# Mutating a minibinder against a Hyphomonadaceae thioesterase

The target is a thioesterase from Hyphomonadaceae.

Target sequence: MASKVTVSELNSFFSEAFPGEGTRPEIVDLEEGMARVRLGYSDRFLRPGGVISGPTQMSLADTATYAAIFTLEGITPYAVTSNLNMNFLNACKAGTVYATAKILKAGKRLIVAEVDIREESMTEPASHAIVTYALPSKPKT

Starting binder: SRLEERFQFGGNINVTADAEFSEDGARKSITLTDENGDSLDVDIFFSYEDEDFTGFSAFQSDDPDWLAFIESQAQRIYAAYKYLNK

Predicted starting complex, target first:
Amino acid sequence: MASKVTVSELNSFFSEAFPGEGTRPEIVDLEEGMARVRLGYSDRFLRPGGVISGPTQMSLADTATYAAIFTLEGITPYAVTSNLNMNFLNACKAGTVYATAKILKAGKRLIVAEVDIREESMTEPASHAIVTYALPSKPKT
Amino acid sequence: SRLEERFQFGGNINVTADAEFSEDGARKSITLTDENGDSLDVDIFFSYEDEDFTGFSAFQSDDPDWLAFIESQAQRIYAAYKYLNK
């Protein structure tokens, strides 16, 4: 099954749309209804005890879902998070973190995904999310 | 427990967000809630005329990670604006 966007197209979109500094998520794999993103390690993501912070994991889960939606819809930047439910299961080891988002249901107005978040060496997830996006109508004039 | 402390040792955070895109700007309201009912509310406003954020409601954390998460939510509003005005 083919994604409506390529890895290169989406990374270019992110680079142009979110031109901030520092380490940013990178799209590393796409399939229809699936995106895998990678966040390289940075000391600024660490909490005391040598673990990757929860807010960092939440941002990555949201970004992975955003990317997964584009595989079905094409680039649709006005798709917005409506709900994100995070379960923190295991301490996320310091290192490169992956988030894999899989679309569970793509409705007309709501799209629901699940996301697995883990550091690259972990054999169990650090966290898991259910993320719901809304596809609002184009603003009216 | 404190929201920031729960991220290290298990727990649940629920984020509810509501966004509105109009002719003049975009608004997004975010509530983060843990299992104990401790919550954090953030409101993000973006003005199309100024092409800038005109205010955040009271966000009381100096934690760079929380700031990064809130900024990621703001960036989605900005990306939507840029796309709609191509």
């Amino acid at each position: 099954m083919a994604s409506k966007v390529t890895v290169s197209e989406l990374n270019s979109f992110f680079s142009e749309a979110f031109p901030g500094e520092g380490t940013r998520p990178e799209i590393v794999d796409l399939e229809e209804g699936m995106a895998r993103v990678r966040l390289g390690y940075s000391d600024r993501f660490l909490r005391p005890g040598g673990v990757i912070s929860g807010p960092t994991q939440m941002s990555l889960a949201d970004t992975a879902t955003y990317a997964a939606i584009f595989t079905l819809e094409g680039i649709t930047p006005y798709a917005v998070t409506s709900n994100l439910n995070m379960n923190f299961l295991n301490a996320c080891k310091a290192g490169t973190v992956y988030a894999t988002a899989k679309i569970l249901k793509a409705g007309k107005r709501l799209i629901v995904a699940e996301v697995d978040i883990r550091e690259e060496s972990m054999t169990e997830p650090a966290s898991h999310a259910i993320v719901t996006y809304a596809l609002p109508s184009k603003p009216k004039t | 427990s404190r929201l920031e402390e729960r991220f290290q040792f298990g727990g649940n955070i629920n984020v509810t967000a509501d966004a509105e895109f109009s002719e003049d700007g975009a608004r997004k309201s975010i509530t983060l809630t843990d299992e104990n009912g401790d919550s954090l509310d953030v409101d993000i406003f973006f003005s199309y005329e100024d092409e800038d954020f005109t205010g955040f409601s009271a966000f009381q954390s100096d934690d760079p990670d929380w700031l990064a998460f809130i900024e990621s939510q703001a960036q989605r509003i900005y990306a939507a604006y840029k796309y709609l005005n191509k």

Every structure and binding effect described here is a computational prediction, not a measurement.

## N12→R/E23→P

Given N12→R/E23→P, the variant was expected to bind about as well as the starting design. The binder's N12 had hydrogen-bonded to the target's N85, N87 and M86 backbone, whereas arginine only grazed that stretch. Proline at binder position 23 gave up a contact with the target's T141. Neither interaction seemed essential, and the starting design stayed.

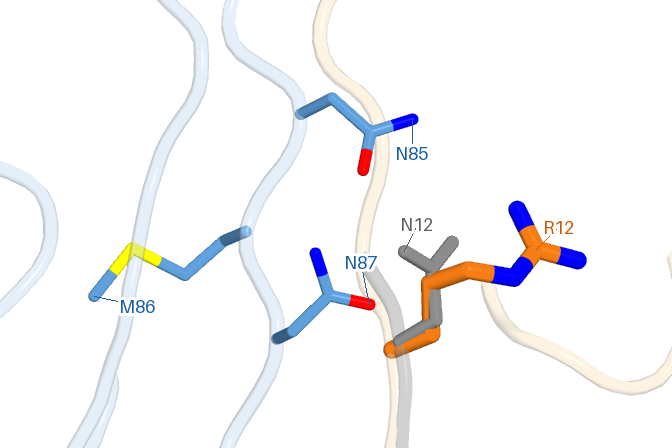
N12→R near the target's N85, M86 and N87, with the old side chain gray, the new one orange and target residues blue. Here and below, any dashes link polar atoms that lie close in one sampled model; the text follows the consensus of the predictions, so the two can differ.

## G11→A/R76→H

Following G11→A/R76→H, predicted binding was essentially unaltered. Alanine kept the binder loop's backbone hydrogen bond to the target's F88 and also leaned against that residue. In the binder's helix, R76 had formed a salt bridge with the target's D62 and a hydrogen bond with T63. Histidine lost these but nestled among F18, D62 and Y66. Gains and losses may have cancelled, and neither mutation was kept.

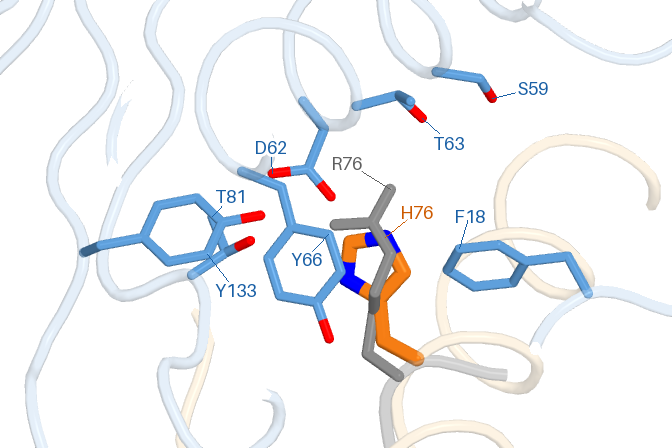
R76→H beside the target's F18, D62, T63 and Y66.

## I13→V/S72→H/R76→K

The binder bearing I13→V/S72→H/R76→K was predicted to stick better than the starting design, and it became the best design so far. In the binder's first strand, V13 preserved isoleucine's contacts with the target's M58 and F88 and its backbone pairing with M86. In the helix, H72 hydrogen-bonded to the target's D62, which the short serine had not reached.

K76 retained arginine's salt bridge to D62 and traded the T63 hydrogen bond for bonds to T81 and Y133. Lysine suits such a site, with a greasy stem to lie along the target's F18 and Y66 and a charged tip for the polar groups. The helix changes plausibly drove the gain, though none of these mutations was tested alone.

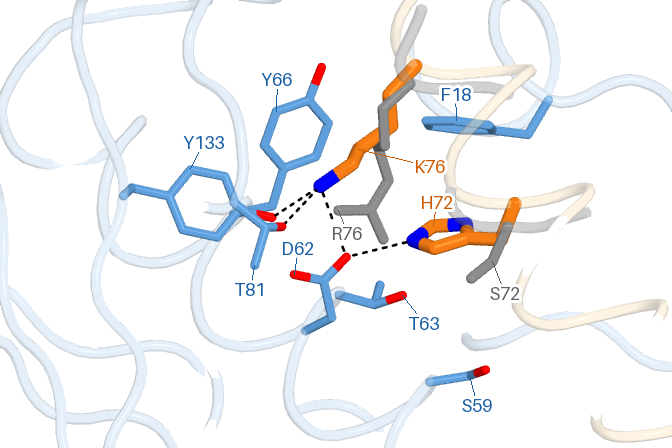
R76→K and S72→H among the target's F18, D62, Y66, T81 and Y133.

## F9→D/N12→S/K76→M

With F9→D/N12→S/K76→M in place, the binder matched the best design so far in predicted binding, so nothing was carried forward. Binder position 9 remained peripheral, and S12 rested against the target's N87 without asparagine's hydrogen bonds. M76 lost lysine's salt bridge and hydrogen bonds but still lay along the target's F18 and Y66. This suggests that nonpolar contact supplies much of that position's value, and that a positive charge is optional.

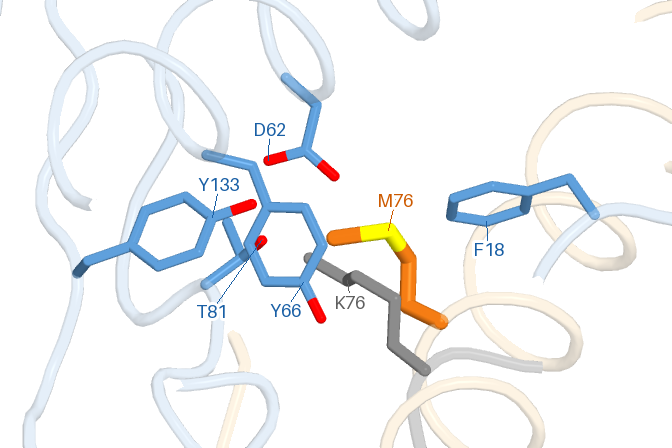
K76→M with the target's F18, D62, Y66, T81 and Y133.

## K28→E

Given K28→E alone, the variant was expected to surpass the best design so far, and it took over that role. Lysine, on the binder's second strand, had only brushed the target's V80 and T81, and glutamate made no lasting contact. Elsewhere, the binder's F69 gained contact with the target's L84, and its Q73 switched hydrogen-bond partners from the target's D62 to T81. The benefit was probably indirect, perhaps a small resettling of the helix.

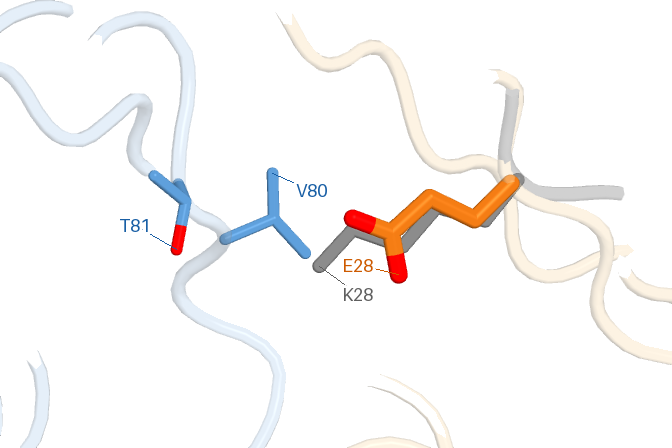
K28→E near the target's V80 and T81.

## F9→I/G11→Q/Q75→M

Following F9→I/G11→Q/Q75→M, computed binding hardly moved, and the variant was set aside. The binder's I9 reached the target's L89 and N90, where phenylalanine had only skimmed F88. Q11 kept the bond to F88, which runs through the backbone and needs no particular side chain. In the helix, M75 lay against the target's F18 just as glutamine had.

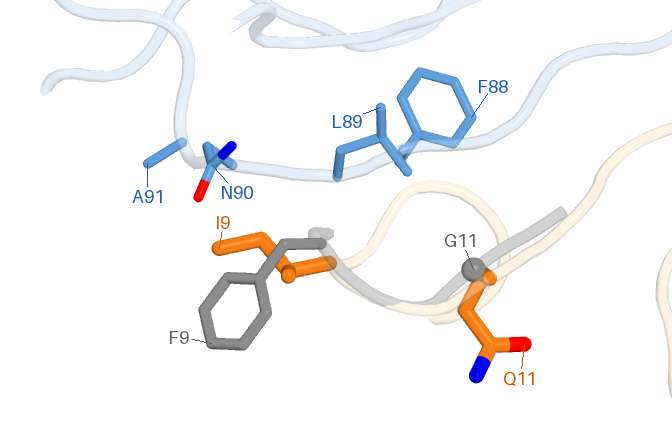
F9→I and G11→Q alongside the target's F88, L89, N90 and A91.

## F7→Y/F9→M

The binder bearing F7→Y/F9→M was predicted to stick about as well as the best design so far, which stayed. Its loop residue F7 had rested on the target's G54, P55 and F88. Tyrosine left P55 but spread toward R47, V51 and S53, while M9 found no steady partner. Touching more of the target brought no evident benefit here.

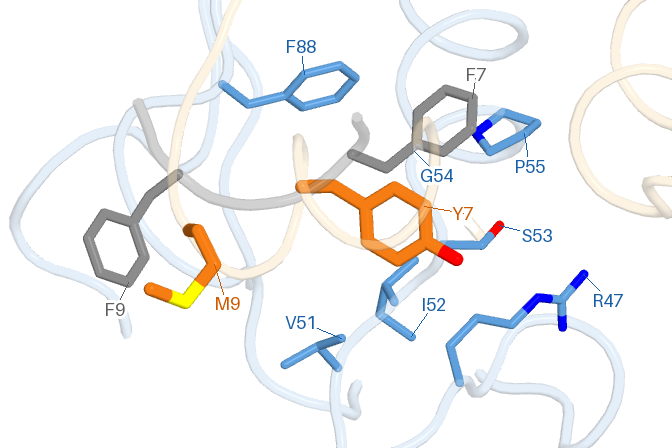
F7→Y and F9→M near the target's R47, V51, G54, P55 and F88.

## G11→F/A17→V

With G11→F/A17→V in place, the binder performed on par with the best design so far in the predictions, and neither mutation was adopted. Even a bulky F11 preserved the backbone bond to the target's F88. Valine at binder position 17 kept alanine's backbone pairing with the target's S82 and its contact with T81, while fitting more closely against S82. The main chain appeared to do most of the work at both positions.

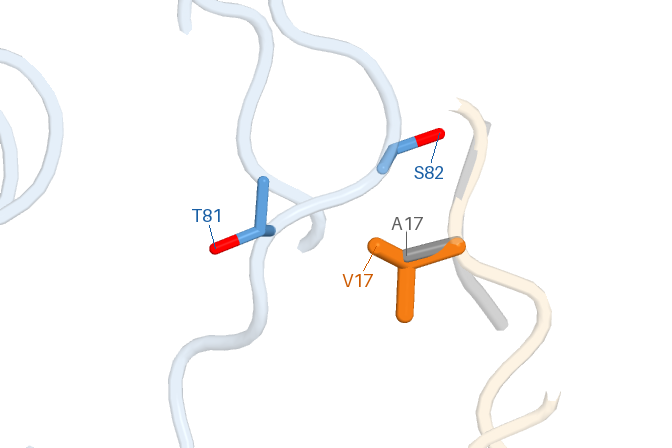
A17→V against the target's T81 and S82.

## A68→V

Given A68→V, the variant was expected to roughly equal the best design so far. Alanine in the binder's helix had sat just at the edge of the target's P55 and S59, and the larger valine settled against P55. That small nonpolar addition apparently mattered little, and alanine remained.

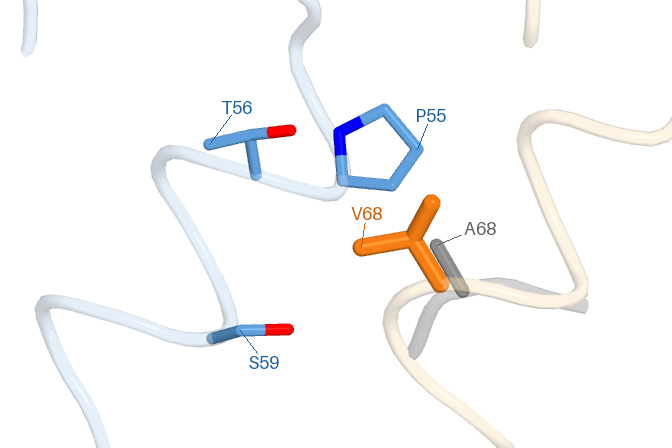
A68→V facing the target's P55, T56 and S59.

## E4→D

Following E4→D, predicted binding was about the same, and the mutation was dropped. The binder's E4, in its opening loop, had formed a salt bridge and a backbone hydrogen bond with the target's R47. The shorter aspartate held no stable contact. Salt bridges on flexible, exposed loops compete with water and often contribute little, which may explain the tolerance.

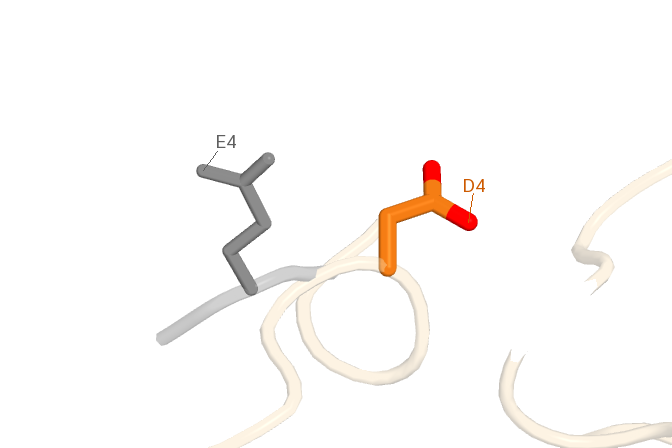
E4→D, with the old binder laid onto the new pose and no target residue close enough to draw.

## V13→T/K76→E

The binder bearing V13→T/K76→E was predicted to stick far worse than the best design so far and was discarded. Its E76 still hydrogen-bonded to the target's T81 and Y133, but put a negative charge beside D62, where lysine had made a salt bridge. Since uncharged methionine had been tolerated, repulsion is a likelier culprit than the missing bridge. The binder's T13 may have contributed too, as it brought a hydroxyl to the nonpolar patch at the target's M58 and lost contact with F88.

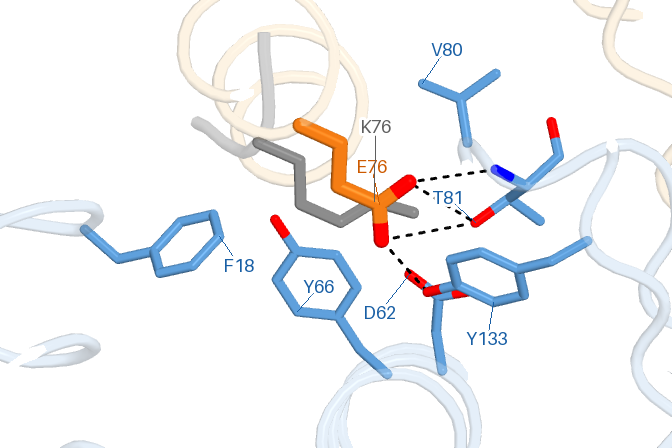
K76→E among the target's F18, D62, T81 and Y133.

## F7→L/N12→P

With F7→L/N12→P in place, the binder underperformed the best design so far in predicted binding and was not kept. L7 held on to the target's P55 and F88 but lost G54. P12 gave up asparagine's hydrogen bonds, as arginine and serine had done without evident harm. Proline, however, also constrains the backbone, and the neighboring bond from the binder's G11 to the target's F88 disappeared. Disturbed strand pairing is a reasonable explanation, though leucine may share the blame.

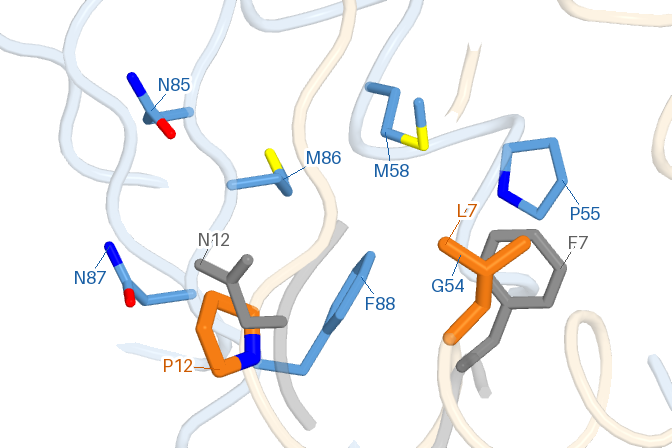
F7→L and N12→P near the target's G54, P55, M86, N87 and F88.

## D65→S/Q75→E

Given D65→S/Q75→E, the variant was expected to surpass the best design so far, and both mutations were carried forward. Near the start of the binder's helix, S65 gave up aspartate's salt bridge to the target's R47 but stayed against P55. E75 touched the target's F18 as glutamine had. Elsewhere, the binder's F21, H72 and L84 gained contacts with the target's P139, T63 and K138, respectively. The mutated residues' own contacts do not explain the gain, which may reflect better overall seating.

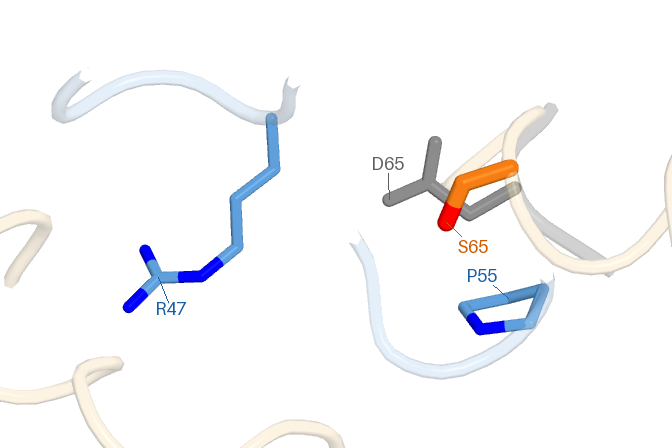
D65→S beside the target's R47 and P55.

## Q8→P/E28→K/A68→V

Following Q8→P/E28→K/A68→V, predicted binding was reduced, and the variant was dropped. Proline in the binder's loop lost glutamine's contact with the target's R47, and V68 only grazed T56 and S59. K28 had no steady partner, but the earlier helix shift reversed: the binder's F69 left the target's L84, and its Q73 returned from T81 to D62. That fits an indirect role for E28, although the other mutations cloud the comparison.

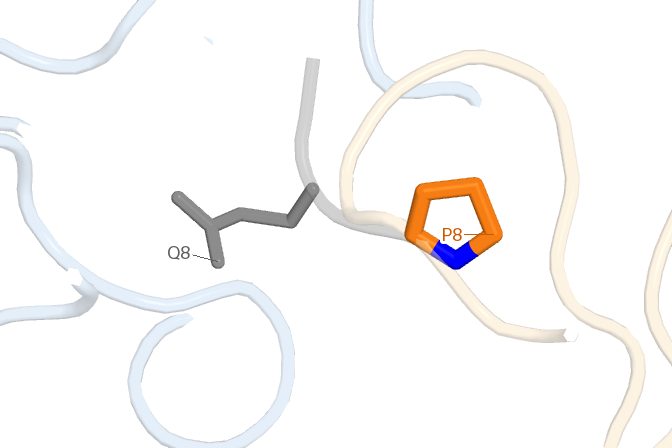
Q8→P, with the old binder overlaid on the new pose and no target residue near enough to show.

## Q8→P/S39→T/A68→V

The binder bearing Q8→P/S39→T/A68→V was predicted to stick worse than the best design so far, which remained in place. P8 again left the target's R47, V68 made only glancing contacts, and position 39, on the binder's third strand, stayed clear of the target. The binder's F21 lost the target's Y78 and P139, and its F69 lost L84 even with E28 present. The combination seemed to unsettle these aromatic contacts, with no single mutation clearly responsible.

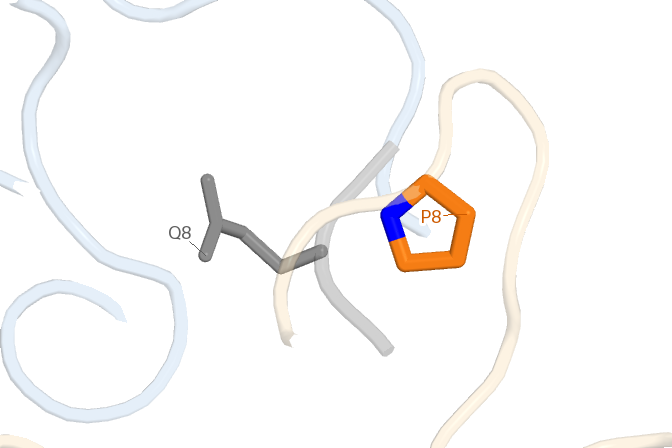
Q8→P after superposing the old binder on the new pose, with no target residue within drawing range.

## V15→T/F21→H/Q73→R

With V15→T/F21→H/Q73→R in place, the binder fell far behind the best design so far in predicted binding and was rejected. T15 kept the strand's backbone pairing, but replaced valine's nonpolar contact with the target's L84 with a hydrogen bond to that residue's backbone. H21 largely lost phenylalanine's hold on the target's Y78 and P139. R73 bonded to the backbone of the target's T81, a residue glutamine had also engaged. The new polar bonds probably could not make up for the lost hydrophobic contact.

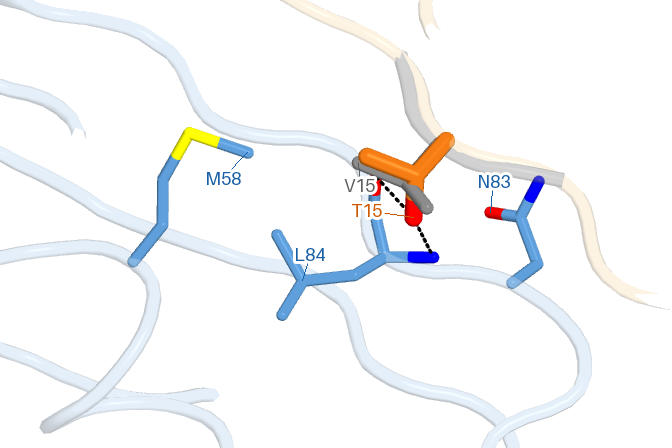
V15→T next to the target's M58, N83 and L84.

## A19→Y/A79→F/K86→R

Given A19→Y/A79→F/K86→R, the variant was expected to fall far short of the best design so far, and it went no further. The binder's Y19 stayed on the target's V80 and added a hydrogen bond to the T81 backbone. In the binder's helix, A79 had sat against the target's F18, but phenylalanine lay against the target's F13, E16 and A17 instead. The binder's R86 lost lysine's salt bridge to E16, and its F21 lost the target's Y78 and P139. Large rings in place of alanines may have wedged the surfaces apart.

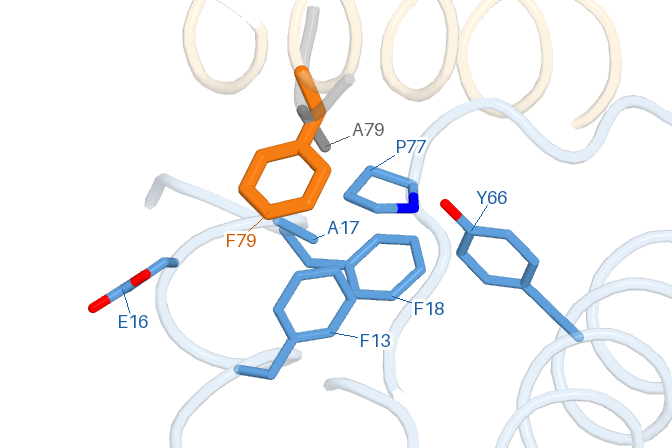
A79→F with the target's F13, E16, A17 and F18.

## Q8→P/A19→T

Following Q8→P/A19→T, predicted binding was essentially unchanged, and the best design so far stayed. The binder's P8 exchanged contact with the target's R47 for a backbone hydrogen bond and contact with A91, so proline here was not always harmful. T19 rested on the target's V80 as alanine had, suggesting room for a modest increase in size.

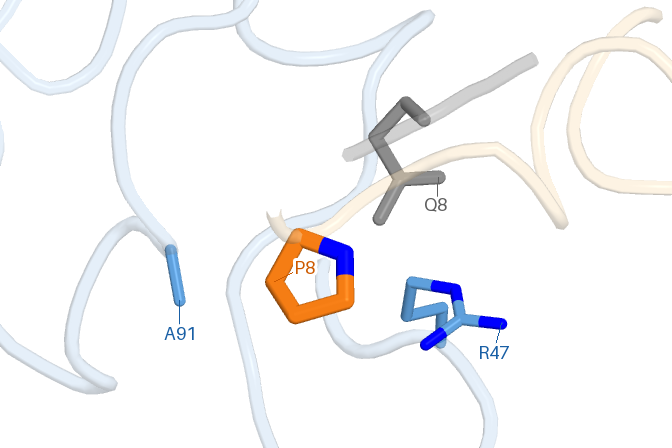
Q8→P with the target's R47 and A91, the old binder laid onto the new pose.

## What the predictions favor for this target

The best design overall carried I13→V/K28→E/D65→S/S72→H/Q75→E/R76→K. It was predicted to bind far better than the start, with a confidently modelled interface.

Final binder: SRLEERFQFGGNVNVTADAEFSEDGARESITLTDENGDSLDVDIFFSYEDEDFTGFSAFQSDDPSWLAFIEHQAEKIYAAYKYLNK

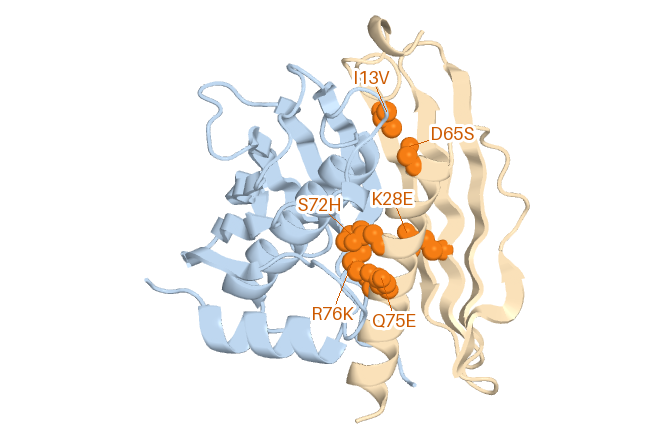
The final complex, with the target pale blue, the binder pale orange and the side chains that differ from the start as orange spheres.

The predictions favor a binder strand paired with the target's S82 to F88 stretch through the backbones of binder positions 11, 13, 15 and 17. Side chains can vary at 11 and 12, but nonpolar ones are favored at 13 and 15, against the target's M58, F88 and L84. Phenylalanine suits binder position 21, on the target's Y78 and P139, and position 69, on its M58, S59 and L84.

Along the binder's helix, the favored arrangement has H72 bonding to the target's D62, Q73 bonding to T81, and a long side chain at 76 lying along F18 and Y66. Lysine there also bridges to D62, although methionine was tolerated. Small residues suit binder positions 19 and 79. E28 and the S65/E75 pair are favored too, apparently for indirect reasons, while the salt bridges to the target's R47 look dispensable.

The changes to avoid, all inferred from combined mutations, are a negative charge at binder position 76, proline at 12, polar replacements at 13, 15 and 21, and bulky rings at 19 and 79.